Engineer: The target is a hemerythrin-like domain-containing protein from Sphingomonadales, and the design is a 71-residue minibinder.

Target sequence: MTPDIDLRLSTMIRALDQVIMPALDPNNSLAREQAGLLAGHLRLLAAQWNRTENYARTCLDDLVQSLEGFEPAGGPHTAKAFDAVARTIAARSPNGIEQQYKQLSAVADALVRAVDIDGDAALRQQLHRALLAFSRRQALRDRSWFALSGFDLKPDELIPIEKLAPERPL

Starting binder: MKRRIDKDDFDRFLKLYMKILKKISELIDDVDDDKDEEKVAIVIMGVFAILQNDDIDEFDEADKALDKLRK

Modelled complex:
């Protein structure tokens, strides 16, 4: 009926690469830079649009696993923050995965601050190590998610987007 | 957040976003001891929370906070 999203995006990218960019004045650096950025954004959309929910689910699941398995040990600030994490994890649903990841990220930040106030030393150390390990994985995932922007200086380190998240629905 | 992000702002936003993520990776690679782990964990978790908000002014603050940890 209408062309699918992949076809629409691929034809836009081809028009930029094969017609518009070659027709730009080489001395018009602003126009050339803007056309390149536009092409980069279209390539990002083409790669991401059908993977976004599964990517968010991967990130959320990793953060959930990183926050599980701790015995709350400390004072009332630590206890309250672990309760908030548990409630946020329990409230997950199939819908709104991106919003749930945002919510869990906020309560994880609050947990780190709470254990700094009154958490036991062994708990703080274990939590910090788990969250640094998560942060290393998440930073690599987010860099890889946007790899087609061309802004990352070490593209050889990045994960191919098809390995980050499958297309929906599978 | 449309009034903070438009097409030109999104390009600056994505560049800054990618820069922050690279700094996070470098900081974690350089962590030497338990005190460094604590400082780095506290700041990085705050930075990840900020990165979810689509607010370029907060991204600038996060970038500066990461620079203070690097030295």

Where do they meet?

Analyst: Two binder helices lie across a mostly helical site. All structures and binding outcomes here are predicted, not measured. Helix 1 runs from target H41 past F146 and loop residue F151 to R136, while helix 2 runs from target R129 past D116 to Y101. Residues numbered above 100 are always the target's, and lower ones are the binder's unless I say otherwise.

Engineer: Each trial builds on the best design so far, the parent. In the model, do L21->D and Q52->N tighten or loosen the complex?

Analyst: They loosen it greatly, so the parent stays. L21, in helix 1, rests against target A139, D142 and R143. Aspartate loses the R143 contact and puts a negative charge beside D142, a plausible source of repulsion. In helix 2, N52 trades K102 for a hydrogen bond to S105. This trial cannot separate the two effects.

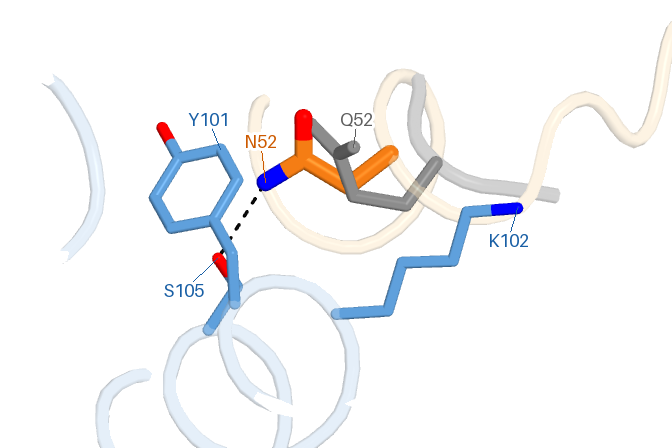
Q52->N beside target Y101, K102 and S105, with the old side chain gray, the new one orange and target residues blue. In every panel, a dashed line is a polar contact in that particular model; the discussion ignores those that don't recur across predictions.

Engineer: Would you expect K15->E, M18->I and E38->R to loosen the binder's hold?

Analyst: No, the predicted hold tightens, and all three enter the parent. E38, in helix 2, sits near the like-charged target D116. Arginine forms a salt bridge with D116 and a hydrogen bond to its backbone, despite approaching positive R124. E15 still touches F151, and I18 keeps F146, F151 and D152 but leaves R143. The charge reversal at 38 may explain the gain, though it isn't isolated.

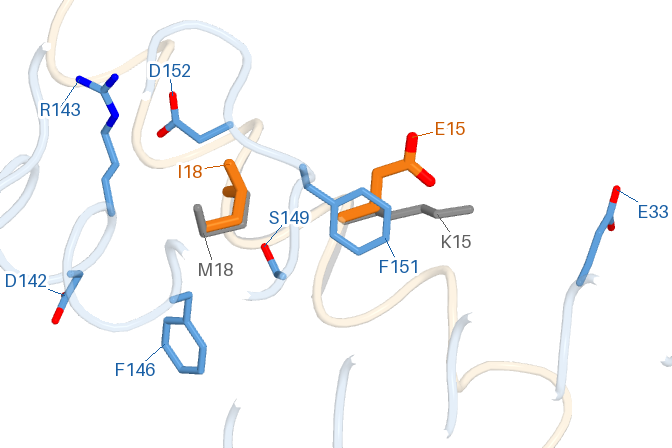
M18->I and K15->E near target R143, F146, F151 and D152.

Engineer: Is the variant with F10->T, E15->D and R38->I a stronger binder than the parent?

Analyst: No, it is predicted to be weaker and is dropped. I38 retains target H128 but loses both bonds to D116, a likely cost. The small T10 also only grazes target H41, where phenylalanine packs. D15 stays against F151.

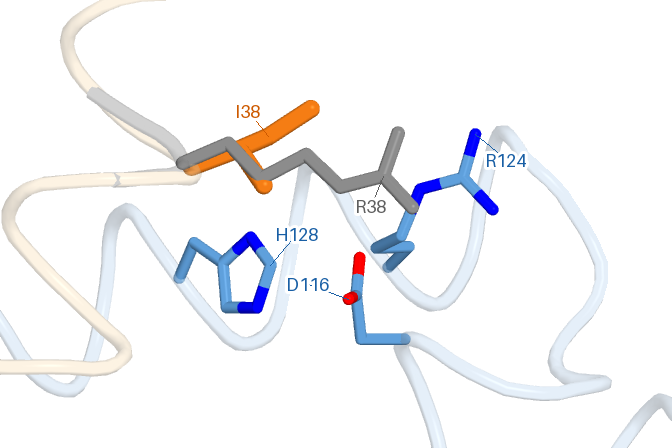
R38->I near target D116, R124 and H128.

Engineer: Do E37->T and A41->G tighten or loosen the modelled complex?

Analyst: They loosen it, so neither is kept. In helix 2, threonine loses the salt bridge to target R129, and glycine removes the methyl group lying against H128 and L132. Nearby D34 loses its polar contacts too. Glycine may also destabilize the helix.

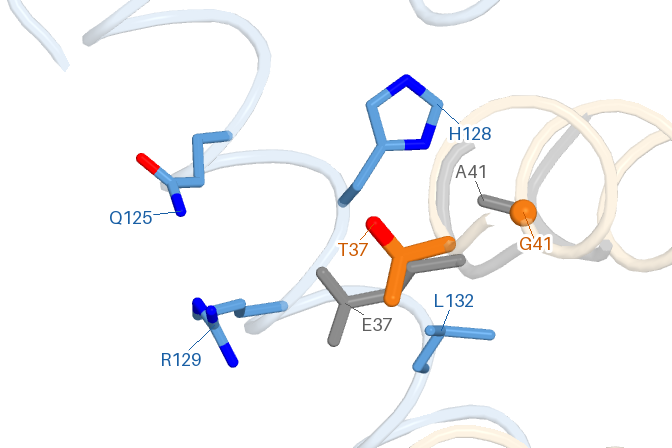
E37->T and A41->G near target H128, R129 and L132.

Engineer: Would you expect F10->K, D11->Q and V40->I to loosen the hold?

Analyst: No, the predicted hold is about the same, and the parent stays. K10 leaves target H41, Q11 keeps target L37, and isoleucine at 40 only brushes L132, as valine does. The ring at 10 appears dispensable.

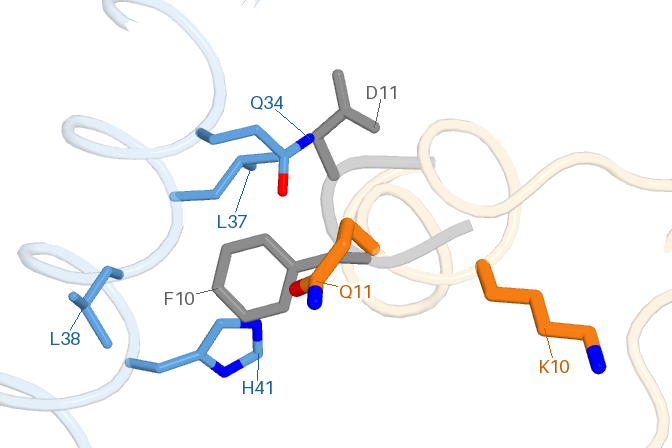
D11->Q and F10->K near target L37 and H41.

Engineer: Do I28->V and D29->E make a stronger binder?

Analyst: No, a comparable one by prediction, so neither is adopted. Late in helix 1, V28 keeps target R136 but loses L132 and S135, and E29 gives up the R136 salt bridge. New contacts, including a hydrogen bond from S25 to R143, may compensate.

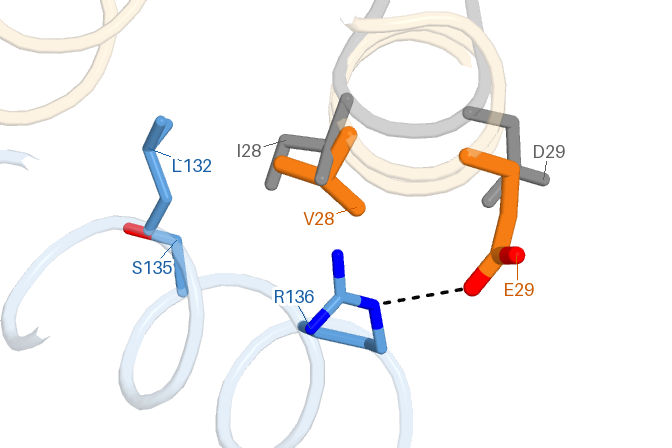
I28->V and D29->E near target L132, S135 and R136.

Engineer: In the model, do E15->N and L21->M tighten or loosen the complex?

Analyst: Neither, and the parent stands. N15 still meets target F151. Methionine, hydrophobic like leucine, covers the same A139, D142 and R143 without adding a charge.

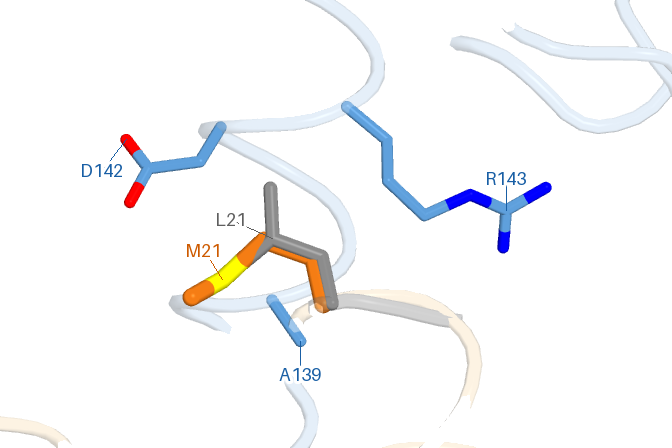
L21->M near target A139, D142 and R143.

Engineer: Should F10->Y and I28->V loosen the hold?

Analyst: No, the computed hold is essentially unchanged, as is the parent. Tyrosine preserves the ring contact with target H41. The shorter V28 loses S135 but still reaches L132 and R136.

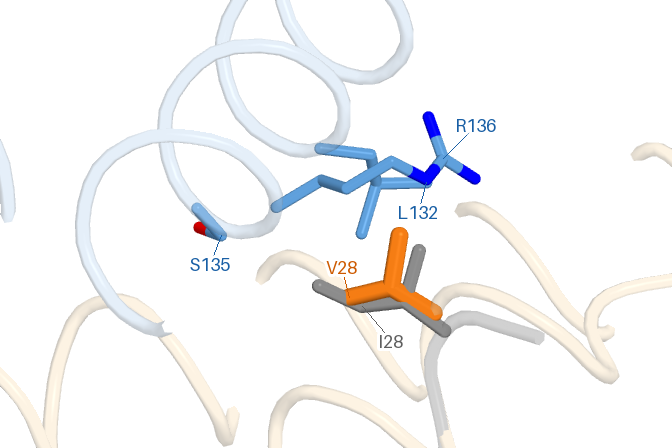
I28->V near target L132, S135 and R136.

Engineer: Is the variant with I28->L and D34->Q stronger?

Analyst: No, it is predicted to be equivalent and is set aside. Leucine reproduces isoleucine's contacts. Q34 loses the hydrogen bond to target Q125 and the salt bridge to R129, suggesting that neither is essential.

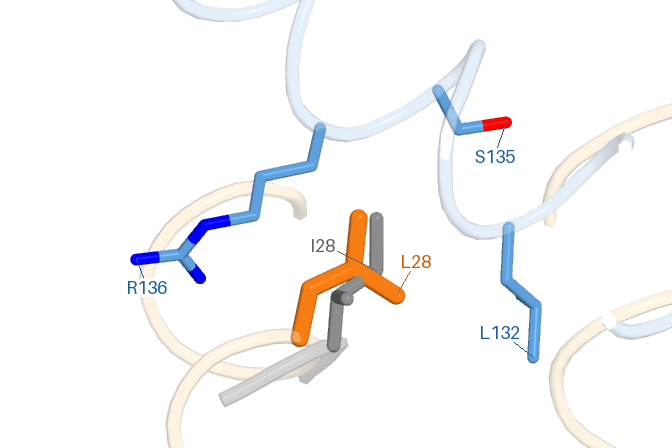
I28->L near target L132, S135 and R136.

Engineer: Do K22->I and I24->T tighten or loosen the modelled complex?

Analyst: Neither, so the parent remains. In helix 1, I22 adds target D152 and L153 to the existing R143 contact, while T24 loses only glancing contacts with S135 and A139.

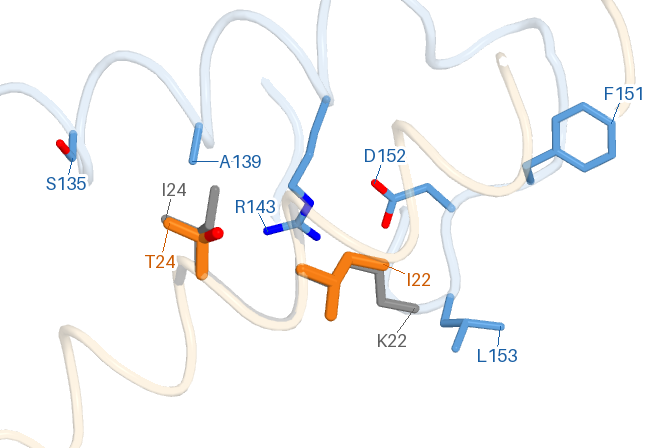
K22->I and I24->T near target A139, R143, D152 and L153.

Engineer: Would you expect I28->E, D29->Y and M45->I to loosen the hold?

Analyst: No, the predicted hold is similar, and none carries forward. E28 loses steady contact, and Y29 exchanges the R136 salt bridge for packing against L132. In helix 2, I45 keeps methionine's hydrophobic partners, V112 and L131, and adds D109.

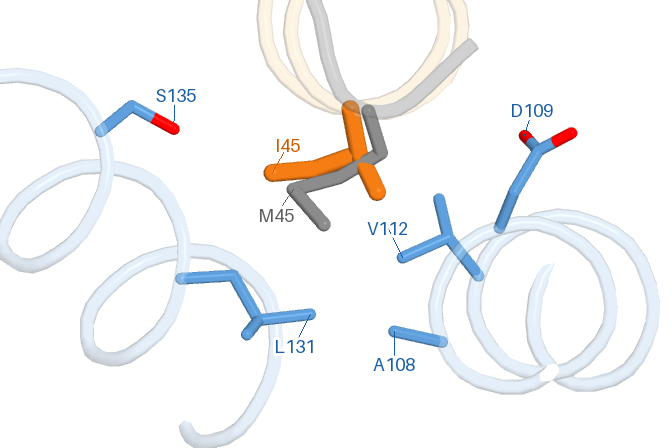
M45->I near target D109, V112 and L131.

Engineer: Do L14->F, D29->R and D34->E give a stronger binder than the parent?

Analyst: No, predicted binding is level, so the parent stays. F14 keeps target F146 and F151, leaves S149 and reaches target H41 and L44. R29 and E34 lose the salt bridges to R136 and R129. These changes may cancel, or each may matter little.

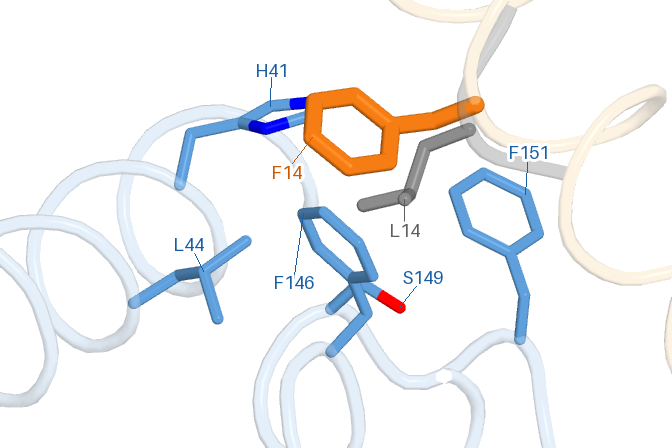
L14->F near target H41, L44, F146 and F151.

Engineer: In the model, do Y17->R and Q52->N tighten or loosen the complex?

Analyst: They tighten it, and both join the parent. R17 stays against target F146 but loses tyrosine's hydrogen bond to D142, with no salt bridge in its place. The shorter N52 leaves K102 and hydrogen-bonds to Y101 and S105, while binder loop residue D54 pairs with K102. That polar network may be the gain, though neither replacement is tested alone. Since Q52->N also accompanies L21->D, that earlier loss now points more toward the aspartate.

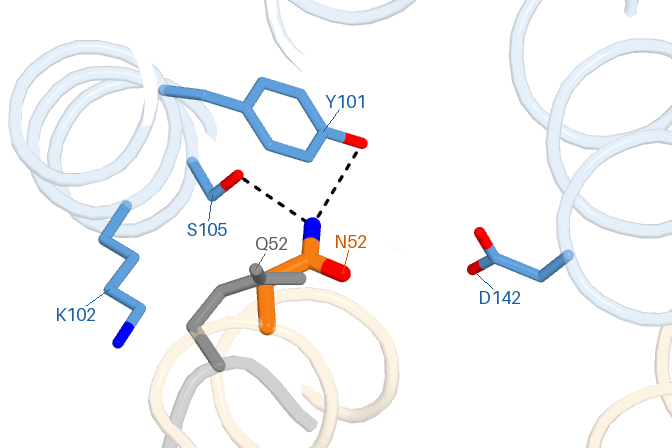
Q52->N with target Y101, K102, S105 and D142.

Engineer: Would you expect I18->V and I42->L to loosen the hold?

Analyst: No, the modelled hold is much the same, and neither is retained. V18 loses target F146, while L42 adds R113 to V112 and D116. R38 loses its hydrogen bond to the D116 backbone but keeps the salt bridge.

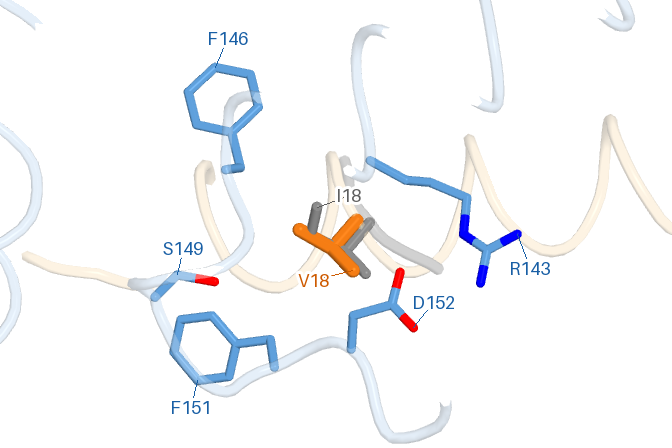
I18->V near target F146, F151 and D152.

Engineer: Is the variant with R4->S and M45->E stronger?

Analyst: No, it is predicted to be weaker, so the parent stands. Position 4 has no stable contact either way, which directs suspicion to 45. Glutamate forms a salt bridge with target R113, but abandons V112 and L131 and approaches negative D116. An ion pair seems a poor substitute for that hydrophobic packing.

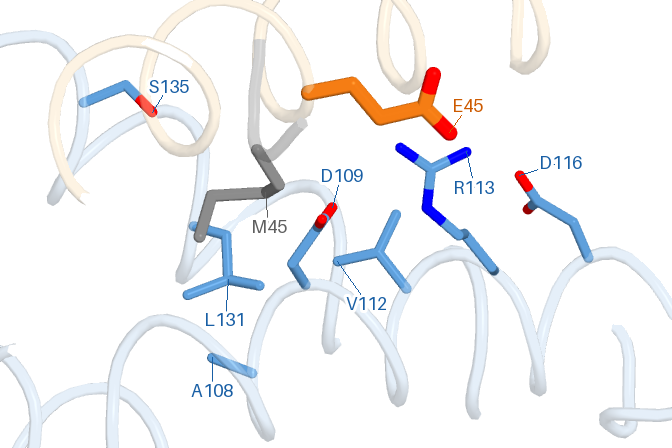
M45->E near target V112, R113, D116 and L131.

Engineer: Do I18->L, I24->L and N52->F tighten or loosen the modelled complex?

Analyst: They loosen it greatly and are discarded. F52 lies against target K102, S105 and A106, but its side chain cannot make asparagine's hydrogen bonds. L18 trades D152 for R143, and L24 leaves A139. The whole binder shifts, so although the bulky ring is a plausible cause, blame is uncertain.

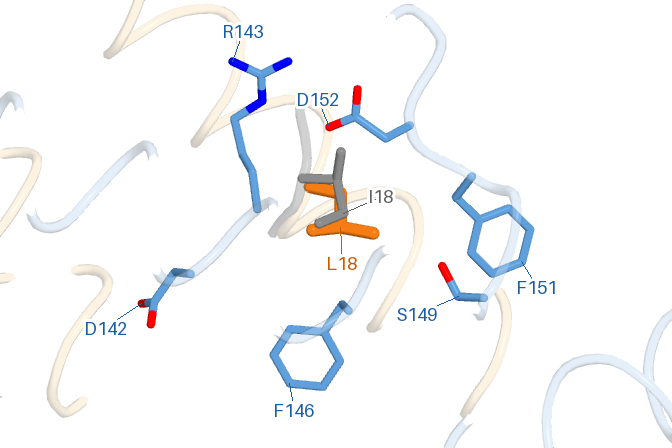
I18->L near target R143, F146, F151 and D152.

Engineer: Should K7->M and D11->Q loosen the hold?

Analyst: No, the predicted hold is about equal, and the parent remains. Early in helix 1, where lysine makes only slight contact, M7 settles against target L37, L38 and H41. Q11 keeps the hydrogen bond to target H41 and adds F151. The contacts don't explain why no gain follows.

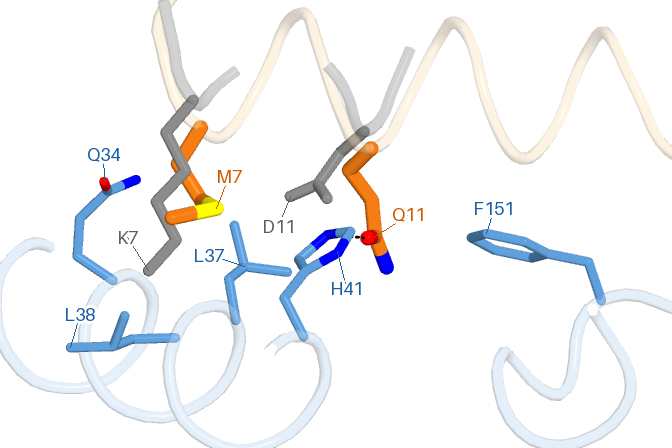
K7->M and D11->Q near target L37, L38, H41 and F151.

Engineer: Do K7->Y and R38->V make a stronger binder?

Analyst: No, a weaker one by prediction, so both are dropped. Y7 gains packing against target L38 and H41, but V38 keeps only H128. As with isoleucine there, losing the bonds to D116 is the likely cost.

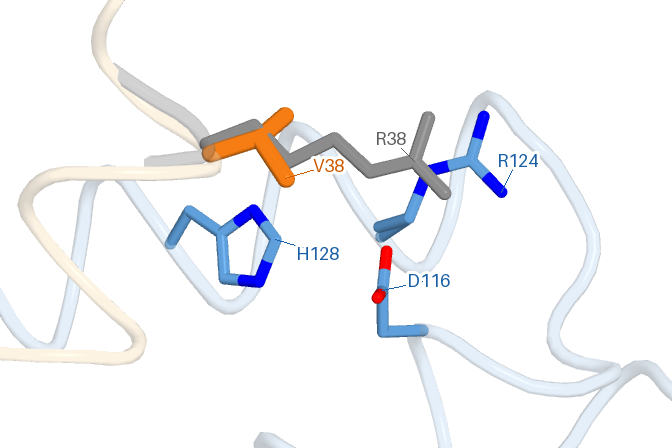
R38->V near target D116, R124 and H128.

Engineer: Which design comes out best?

Analyst: The one carrying K15->E, Y17->R, M18->I, E38->R and Q52->N. It is predicted to bind better than the start, with a confidently modelled interface.

Final binder: MKRRIDKDDFDRFLELRIKILKKISELIDDVDDDKDERKVAIVIMGVFAILNNDDIDEFDEADKALDKLRK

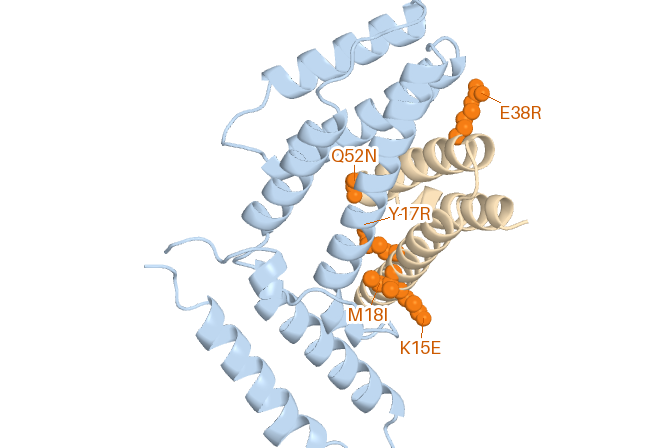
The final complex, with the target pale blue, the binder pale orange and side chains that differ from the start as orange spheres.

Engineer: What does this target want from a binder?

Analyst: The replacements come in groups, so individual roles are inferred. On helix 2, the predictions favor arginine at 38 facing target D116, methionine or isoleucine at 45 against V112 and L131, and asparagine at 52 bonding to Y101 and S105. On helix 1, they favor keeping hydrophobic side chains at 14 and 18 around F146 and F151, and leucine or methionine at 21. Positions 10, 11, 28, 29 and 34 appear tolerant. The predictions argue against acids at 21 or 45, branched hydrophobic residues at 38, phenylalanine at 52, and trimming E37 and A41 together.